# Tuning an antibody Fv against sex-regulated protein janus-B

Target, janus-B: MASLSTIKDVDIDPSGVFKYILIEATDKATRESKMIVRGYGKCPYHADILDSVKEKETKDSKFKCVGGGRINHDNDNKKILVYGYSVGYGKADHQITVDILKKDYPEYKIEFSDEGY

Starting Fv: VH: QVQLQQSGPGLVKPSQTLSLTCGISGDSITSSGVSWNWLRQSPSRGLEWLGRTQYLPQWNNDYAVSMKSRITINPDTSRNQFSLQLNSVTPEDTAVYYCARARFNGSTGFPLGIDVWGRGTLVTVSS VL: QSVLTQPPSASGTPGQRVTISCSGSSSNIGKNNVNWYQQVPGKPPKLLIYYNNKRPSGVSDRFSGSKSGTSASLAISGLQSEDEADYYCEAPDQKTDAAVFGGGTKLTVL

Predicted complex (target, then binder):
């Protein structure tokens, strides 16, 4: 019925600075998994993002936050910076996030930073 | 040695804005692996974390749920200080206010405790 | 109400071992590390234990911490009169990205 292919790899705000999480989505039937990126300025906490995903997405999959951070989405200059961490979920592997984002934003300059630590 | 110097008025009238400033010596407000926090303490509520600002490599703020509608924390890199503004205060906001530095693990992002504290500023909210 | 629960008081005699408990939930202590602070009256809190069981430089090895499930414990061995203080536990909370504290434990040394 529903499969991992029906779940977008990326769903982030079109611009601005917002919290994001890296999620392992696992299909309950096949046990296959993929990493997905979610981030929204309307979510003041990383846990709000996970709750939103669990509420909106198919119940045929499980969603596990494997870390968080922030995204600076500069749409005007076609730049994305991935950085920071979640106090509760830890720092995401931002390289994974960047690799996923490049597929959806092939013309962007997409970087990550582990600086500030 | 890192030291935090607090300043601001000790008496604020109800419905007004509480404003405090914390100067940093012996460290930079943009230093990696740290965050700059405001806390308060009262007999009725104990210790409460209010919020923080940190440089990652952009300024990022986090606020306690209970304070989110009323609180602002601003860094000032040119003065190496950060401020607290708490709007619409009531007598329940009477407390000793602390600024503080917290550390975190740069690889994992997990906090490592609040290792430097200001000496505290008693703020009384009363007519 | 404090988010983490501590007994309001504890007591002991010099030389004894005293423990102070801290109870939380799956969103804080259950998923995250615990820190402890000592507060002598009239002074700000001082970091005593971080990352469940680590001591900052200058903190006596008479202080130790542990964590199990959603609870944490501070132990003070060889109790001394100087240990008379308030003790607070603290942990990050996953739901709110916040630091949450216990209500504090007043330790009296007889």
């Amino acid at each position: 019925m529903a499969s991992l292919s029906t779940i977008k790899d990326v769903d982030i705000d079109p611009s601005g600075v917002f919290k994001y999480i890296l999620i392992e989505a696992t299909d309950k039937a096949t046990r296959e998994s993929k990493m997905i990126v979610r981030g929204y300025g309307k979510c003041p906490y990383h846990a709000d993002i996970l709750d939103s995903v669990k509420e909106k997405e198919t119940k045929d999959s499980k969603f596990k936050c494997v870390g968080g951070g922030r995204i600076n989405h500069d749409n005007d200059n076609k730049k994305i910076l991935v950085y920071g961490y979640s106090v509760g979920y830890g720092k995401a592997d931002h390289q994974i996030t960047v690799d996923i984002l490049k597929k959806d934003y092939p013309e962007y300059k997409i970087e990550f930073s582990d600086e500030g630590y | 040695q890192v030291q935090l110097q607090q300043s601001g008025p000790g008496l604020v009238k109800p419905s007004q804005t509480l404003s405090l400033t914390c100067g940093i010596s012996g460290d930079s407000i943009t230093s990696s692996g740290v965050s700059w926090n405001w806390l308060r303490q009262s007999p009725s509520r104990g210790l409460e974390w209010l919020g923080r600002t940190q440089y990652l490599p952009q300024w990022n703020n986090d606020y306690a749920v209970s304070m989110k509608s009323r609180i602002t924390i601003n860094p000032d890199t040119s003065r190496n200080q950060f401020s607290l503004q708490l709007n619409s205060v009531t007598p329940e906001d009477t407390a000793v206010y602390y600024c503080a530095r917290a550390r975190f693990n740069g690889s994992t992002g997990f906090p490592l405790g609040i290792d430097v504290w200001g000496r505290g500023t008693l703020v009384t909210v009363s007519s | 109400q404090s988010v983490l629960t501590q007994p309001p008081s504890a007591s002991g005699t010099p030389g004894q071992r005293v423990t102070i408990s801290c109870s939380g939930s799956s969103s804080n202590i259950g998923k995250n590390n615990v820190n402890w602070y000592q507060q002598v009256p009239g002074k700000p809190p001082k970091l005593l234990i971080y990352y469940n069981n680590k001591r900052p430089s200058g903190v006596s090895d008479r202080f130790s911490g542990s964590k199990s499930g959603t609870s944490a414990s501070l132990a003070i061995s060889g109790l001394q009169s100087e240990d008379e203080a308030d003790y607070y536990c603290e942990a990050p909370d996953q739901k709110t990205d916040a630091a949450v504290f216990g209500g504090g434990t007043k330790l009296t040394v007889l």

The site comprised the target's strand residues Lys19, Arg70, Asn72 and Tyr83, a patch around Tyr45 and His46, the Gly84–Lys91 loop and the C-terminal tail. Numbering is sequential along each chain, and residues without a heavy-chain or light-chain label are the target's. All structures and outcomes here were computed, not measured.

## The CDR3 loops

We checked light-chain T96D and D97L in silico; they looked like a large downgrade from the starting Fv, our current lead. Light-chain Asp97 had formed a salt bridge with Lys19, hydrogen-bonded to His46 and rested against Tyr45, which light-chain Thr96 only grazed. Leucine cannot make those polar bonds, and the neighbouring new aspartate apparently did not compensate. No reliable pose emerged.

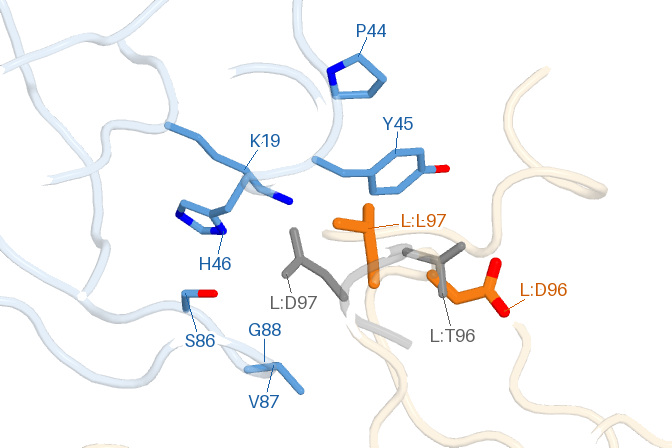
Light-chain D97L and T96D overlaid on the earlier pose, with old side chains gray, new ones orange, and target residues including Lys19, Tyr45 and His46 blue. These views use one predicted model apiece and draw its polar contacts as dashes; the text follows the consensus of the predictions, so the two can differ.

Heavy-chain N60F with light-chain N32K and D97E, scored against the target, gave a large loss in predicted affinity. Glutamate kept the charge but lengthened the side chain, while phenylalanine could not replace heavy-chain Asn60's hydrogen bonds to Arg70 and Tyr83. Light-chain Asn32 had only brushed Val87 and Gly88. Without a trustworthy pose, the cause stayed open.

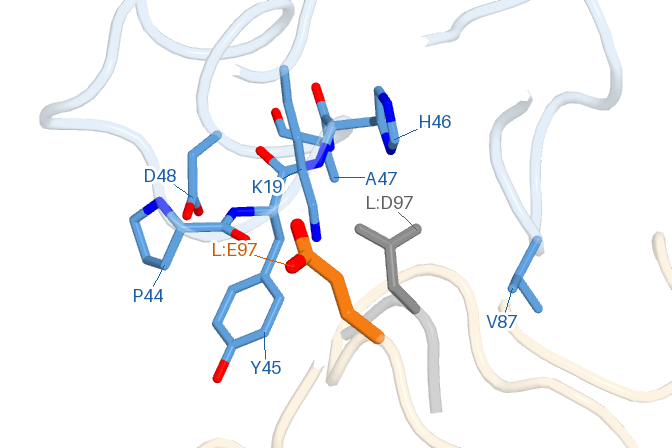
Light-chain D97E overlaid on the earlier pose, near Lys19 and His46.

If tested, heavy-chain R52Q with light-chain D97R was expected to fall far behind the current lead. Heavy-chain Arg52 had hardly reached Val87, so a positive charge facing Lys19 was the likelier problem, although the mutant could not be placed confidently.

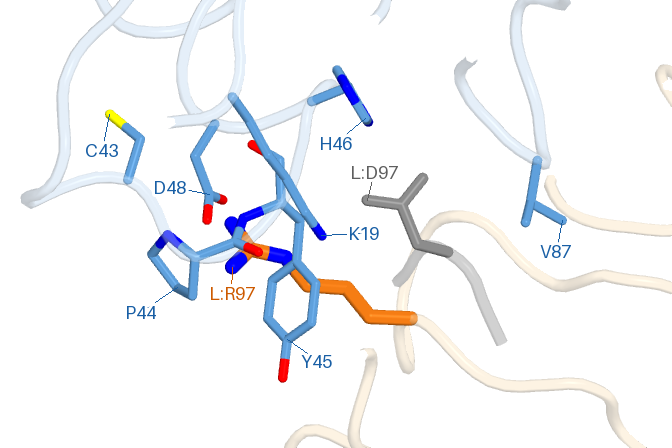
Light-chain D97R overlaid on the earlier pose, near Lys19 and Tyr45.

With heavy-chain G106I and G109Q in place, predicted engagement was far worse. Both glycines had skimmed the surface around Lys91. The pose became uncertain, perhaps because the added side chains crowded CDR-H3 or prevented a turn that glycine allowed.

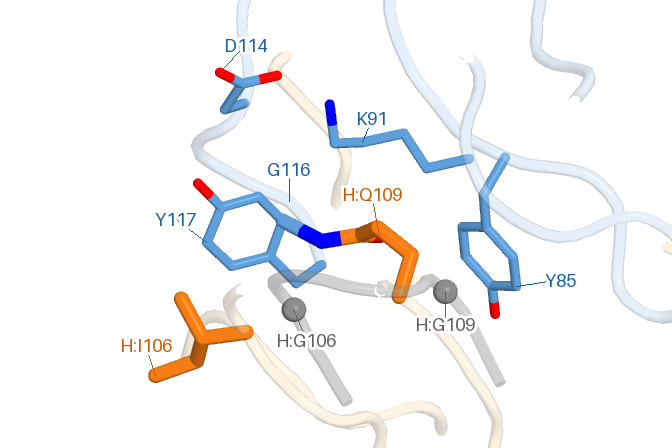
Heavy-chain G109Q and G106I near Tyr85, Lys91 and Tyr117.

Introducing heavy-chain F104R and G106I with light-chain D97W sharply lowered predicted affinity. No dependable pose remained. The mutant gave up an aromatic partner for Tyr85, a flexible glycine and the acid facing Lys19; any of these could have mattered.

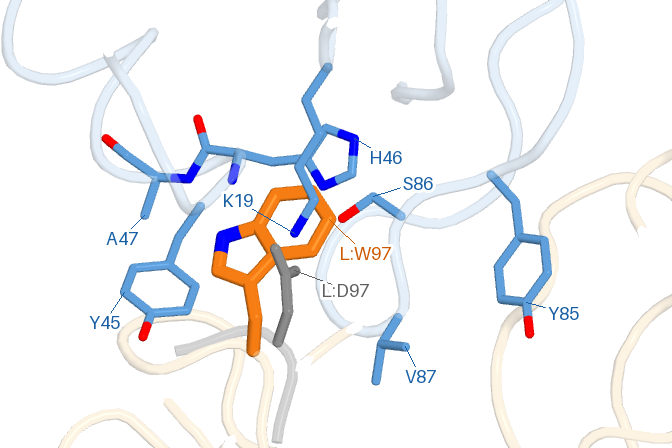
Light-chain D97W overlaid on the earlier pose, near Lys19 and His46.

## Around Tyr83 and the following loop

The mutant with heavy-chain P57V and P111W behaved in the model as a much improved binder and became the current lead. Heavy-chain Val57 kept proline's contact with Tyr83, left Ser113 and gained a backbone hydrogen bond with Glu115, possibly because valine has the amide hydrogen that proline lacks. Heavy-chain Trp111 packed against Val87, previously only grazed from that position. Elsewhere, heavy-chain Asn60 lost its hydrogen bond to Arg70.

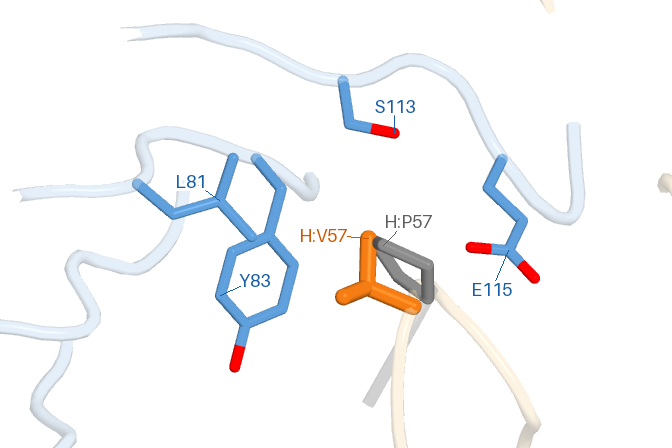
Heavy-chain P57V near Leu81, Tyr83, Ser113 and Glu115.

Checked in silico, heavy-chain N60D with light-chain Q94R looked like an upgrade, and both were carried forward. Heavy-chain Asp60 retained the hydrogen bond to Tyr83 and added a salt bridge with Arg70, a plausible benefit of adding charge without bulk. Light-chain Arg94, like glutamine, hydrogen-bonded to Gly88's backbone and lay against Gly88 and Tyr89. The Glu115 bond disappeared, suggesting it was dispensable.

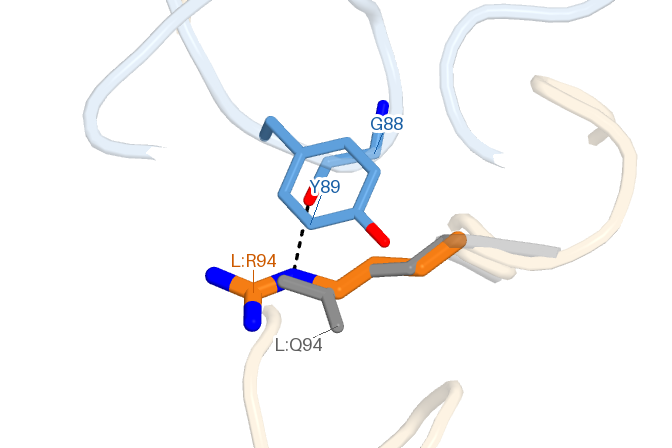
Light-chain Q94R beside Gly88 and Tyr89.

Scored against the target, heavy-chain R52Y and L56M showed a loss in predicted affinity. Heavy-chain Met56 traded Gly116 for Gly84 while still touching Tyr83, Tyr85 and Tyr117. Heavy-chain Tyr52 settled against Val87 as heavy-chain Trp111 lost that contact, so the two rings may have competed for space.

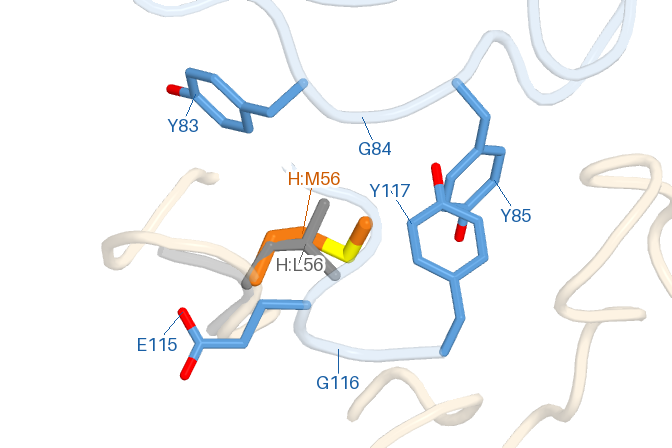
Heavy-chain L56M among Tyr83, Tyr85, Gly116 and Tyr117.

In a test, heavy-chain S107A with light-chain P92N and R94A would be expected to trail the current lead. Light-chain Ala94 still packed against the loop but lost arginine's hydrogen bond to Gly88, a possible cost. Light-chain Asn92 kept contact with Val87, though heavy-chain Trp111 lost it. Heavy-chain residue 107 brushed Lys91 before and after.

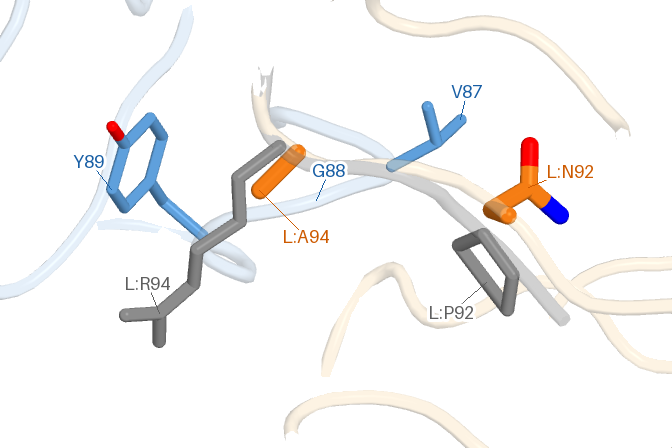
Light-chain R94A and P92N beside Val87, Gly88 and Tyr89.

With heavy-chain R52A and S107T and light-chain R94K in place, modelled engagement was worse. Light-chain Lys94 reproduced arginine's contacts, heavy-chain Thr107 stayed peripheral, and heavy-chain Ala52 lost only a faint touch on Val87. The contacts did not explain the decline.

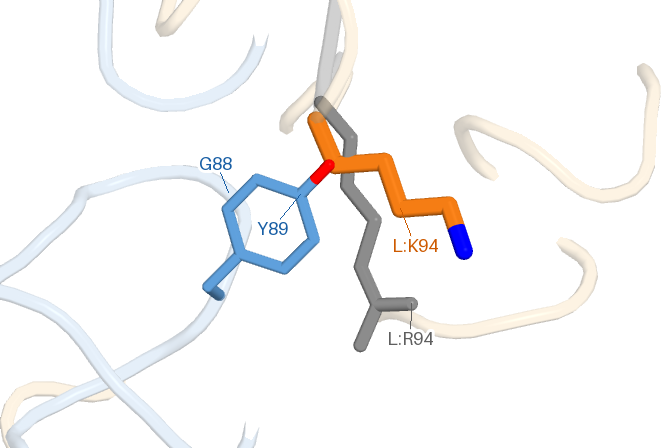
Light-chain R94K beside Gly88 and Tyr89.

## CDR-H2 and the surrounding loops

Introducing heavy-chain Q58M and S107K kept predicted affinity about level, so the current lead stood. Heavy-chain Met58 replaced glutamine's hydrogen bond to Asn72 with packing and stayed against Val17 and Tyr83, suggesting that filling this space could suffice. Heavy-chain Lys107 scarcely met Lys91.

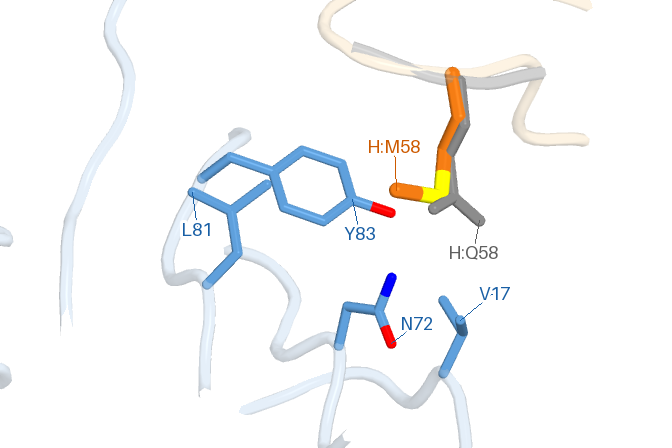
Heavy-chain Q58M near Val17, Asn72 and Tyr83.

The mutant with heavy-chain S35T and W111P and light-chain A99L behaved computationally as an improved binder and became the current lead. The restored heavy-chain Pro111 now packed against Val87, so that contact did not require tryptophan. Heavy-chain Thr35 gained a glancing contact with Tyr85, and light-chain Leu99, like alanine, made no steady contact. Better loop support was possible, but the contacts offered no clear explanation.

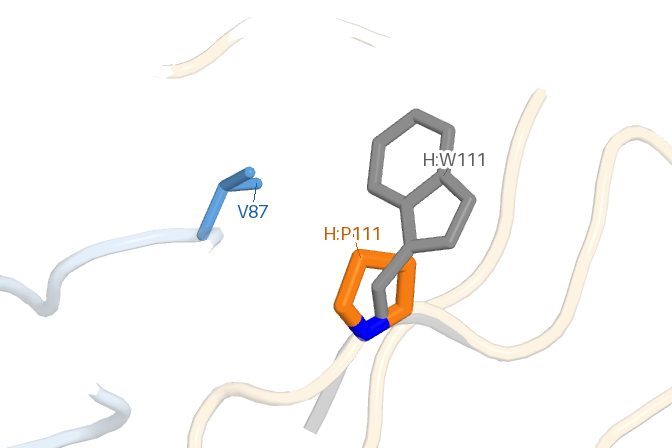
Heavy-chain W111P beside Val87.

We checked heavy-chain S32A and D60N in silico; they looked like a downgrade. Heavy-chain Ala32 preserved serine's packing against Gly116 and Tyr117. Heavy-chain Asn60 kept the Tyr83 hydrogen bond but forfeited the Arg70 salt bridge, the likelier cause. Some packing against Leu81, Tyr83 and Tyr117 also vanished.

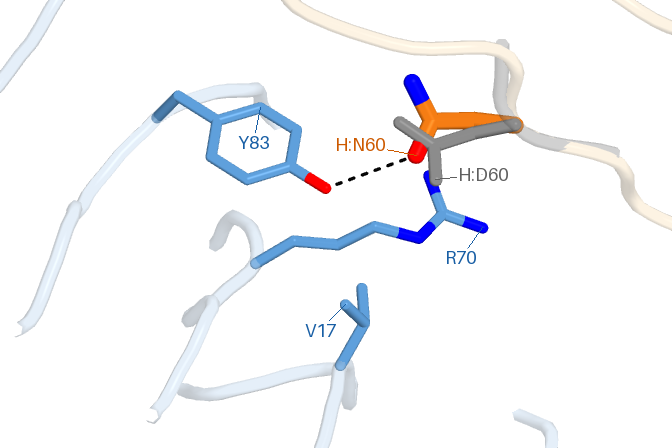
Heavy-chain D60N near Val17, Arg70 and Tyr83.

Heavy-chain V57P with light-chain R94Q, scored against the target, lost predicted affinity. Light-chain Gln94 matched arginine's contacts, whereas heavy-chain Pro57 exchanged Leu81 for Ser113, and neighbouring heavy-chain Gln58 lost Val17. Valine probably suited this hydrophobic patch better, though its effect was not isolated.

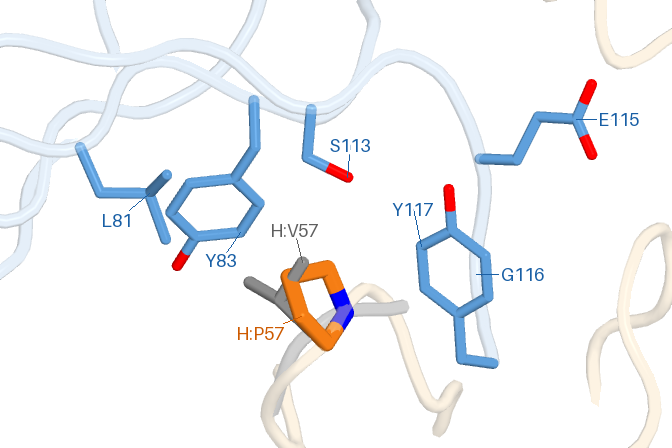
Heavy-chain V57P near Leu81, Tyr83 and Ser113.

If tested, heavy-chain Q58K and S107I were expected to come out behind the current lead. Heavy-chain Lys58 lost the Asn72 hydrogen bond and most packing against Val17 and Tyr83, while heavy-chain Ile107 remained marginal. Since methionine had been tolerated at heavy-chain position 58, lysine's charge may have been the difficulty.

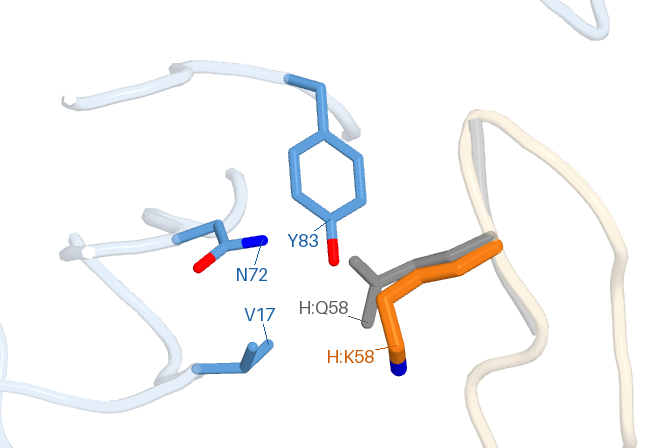
Heavy-chain Q58K near Val17, Asn72 and Tyr83.

With heavy-chain Q54M and D60N and light-chain R94Q in place, predicted engagement was far worse. Heavy-chain Met54 still touched Tyr85 but lost glutamine's hydrogen bond, and heavy-chain Asn60 again lacked the Arg70 salt bridge. Light-chain Gln94 kept arginine's contacts. The two polar losses may have compounded, alongside reduced packing against Tyr83 and Tyr117.

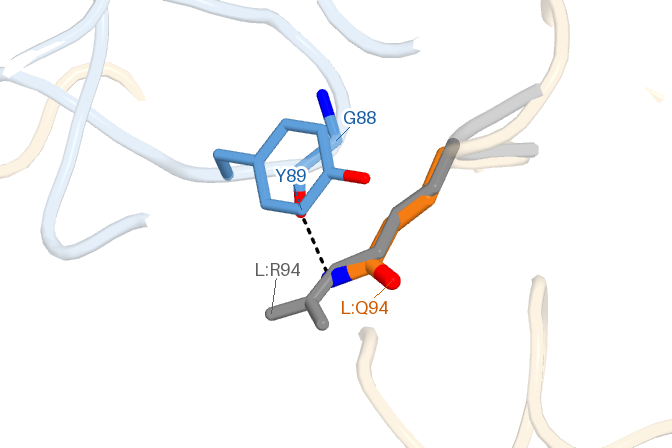
Light-chain R94Q beside Gly88 and Tyr89.

## The whole interface

The best design carried heavy-chain S35T, P57V and N60D with light-chain Q94R and A99L. It ranked far above the start, with a confidently predicted interface.

Final Fv: VH: QVQLQQSGPGLVKPSQTLSLTCGISGDSITSSGVTWNWLRQSPSRGLEWLGRTQYLVQWDNDYAVSMKSRITINPDTSRNQFSLQLNSVTPEDTAVYYCARARFNGSTGFPLGIDVWGRGTLVTVSS VL: QSVLTQPPSASGTPGQRVTISCSGSSSNIGKNNVNWYQQVPGKPPKLLIYYNNKRPSGVSDRFSGSKSGTSASLAISGLQSEDEADYYCEAPDRKTDALVFGGGTKLTVL

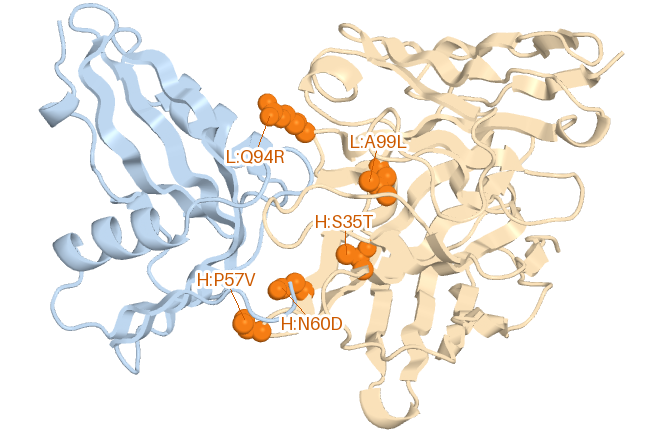
The final complex, with janus-B pale blue, the Fv pale orange and side chains differing from the start as orange spheres.

The predictions favored short acidic side chains facing the target's basic pair: heavy-chain Asp60 at Arg70, light-chain Asp97 at Lys19, and the unvaried heavy-chain Asp62 reaching both. Around Tyr83 and Tyr85, they favored hydrophobic heavy-chain Leu56, Val57 and Phe104, hydrogen-bonding heavy-chain Gln54, and glutamine or methionine at heavy-chain position 58. Along Val87–Tyr89, they favored light-chain Pro92 for packing and light-chain Arg94 for bonding to the backbone.

Because mutations always came in groups, these assignments remained inferences. On that evidence, the predictions argued against replacing light-chain Asp97 or heavy-chain Arg52, neutralizing heavy-chain Asp60, placing lysine at heavy-chain position 58, or adding bulk at heavy-chain Gly106 and Gly109.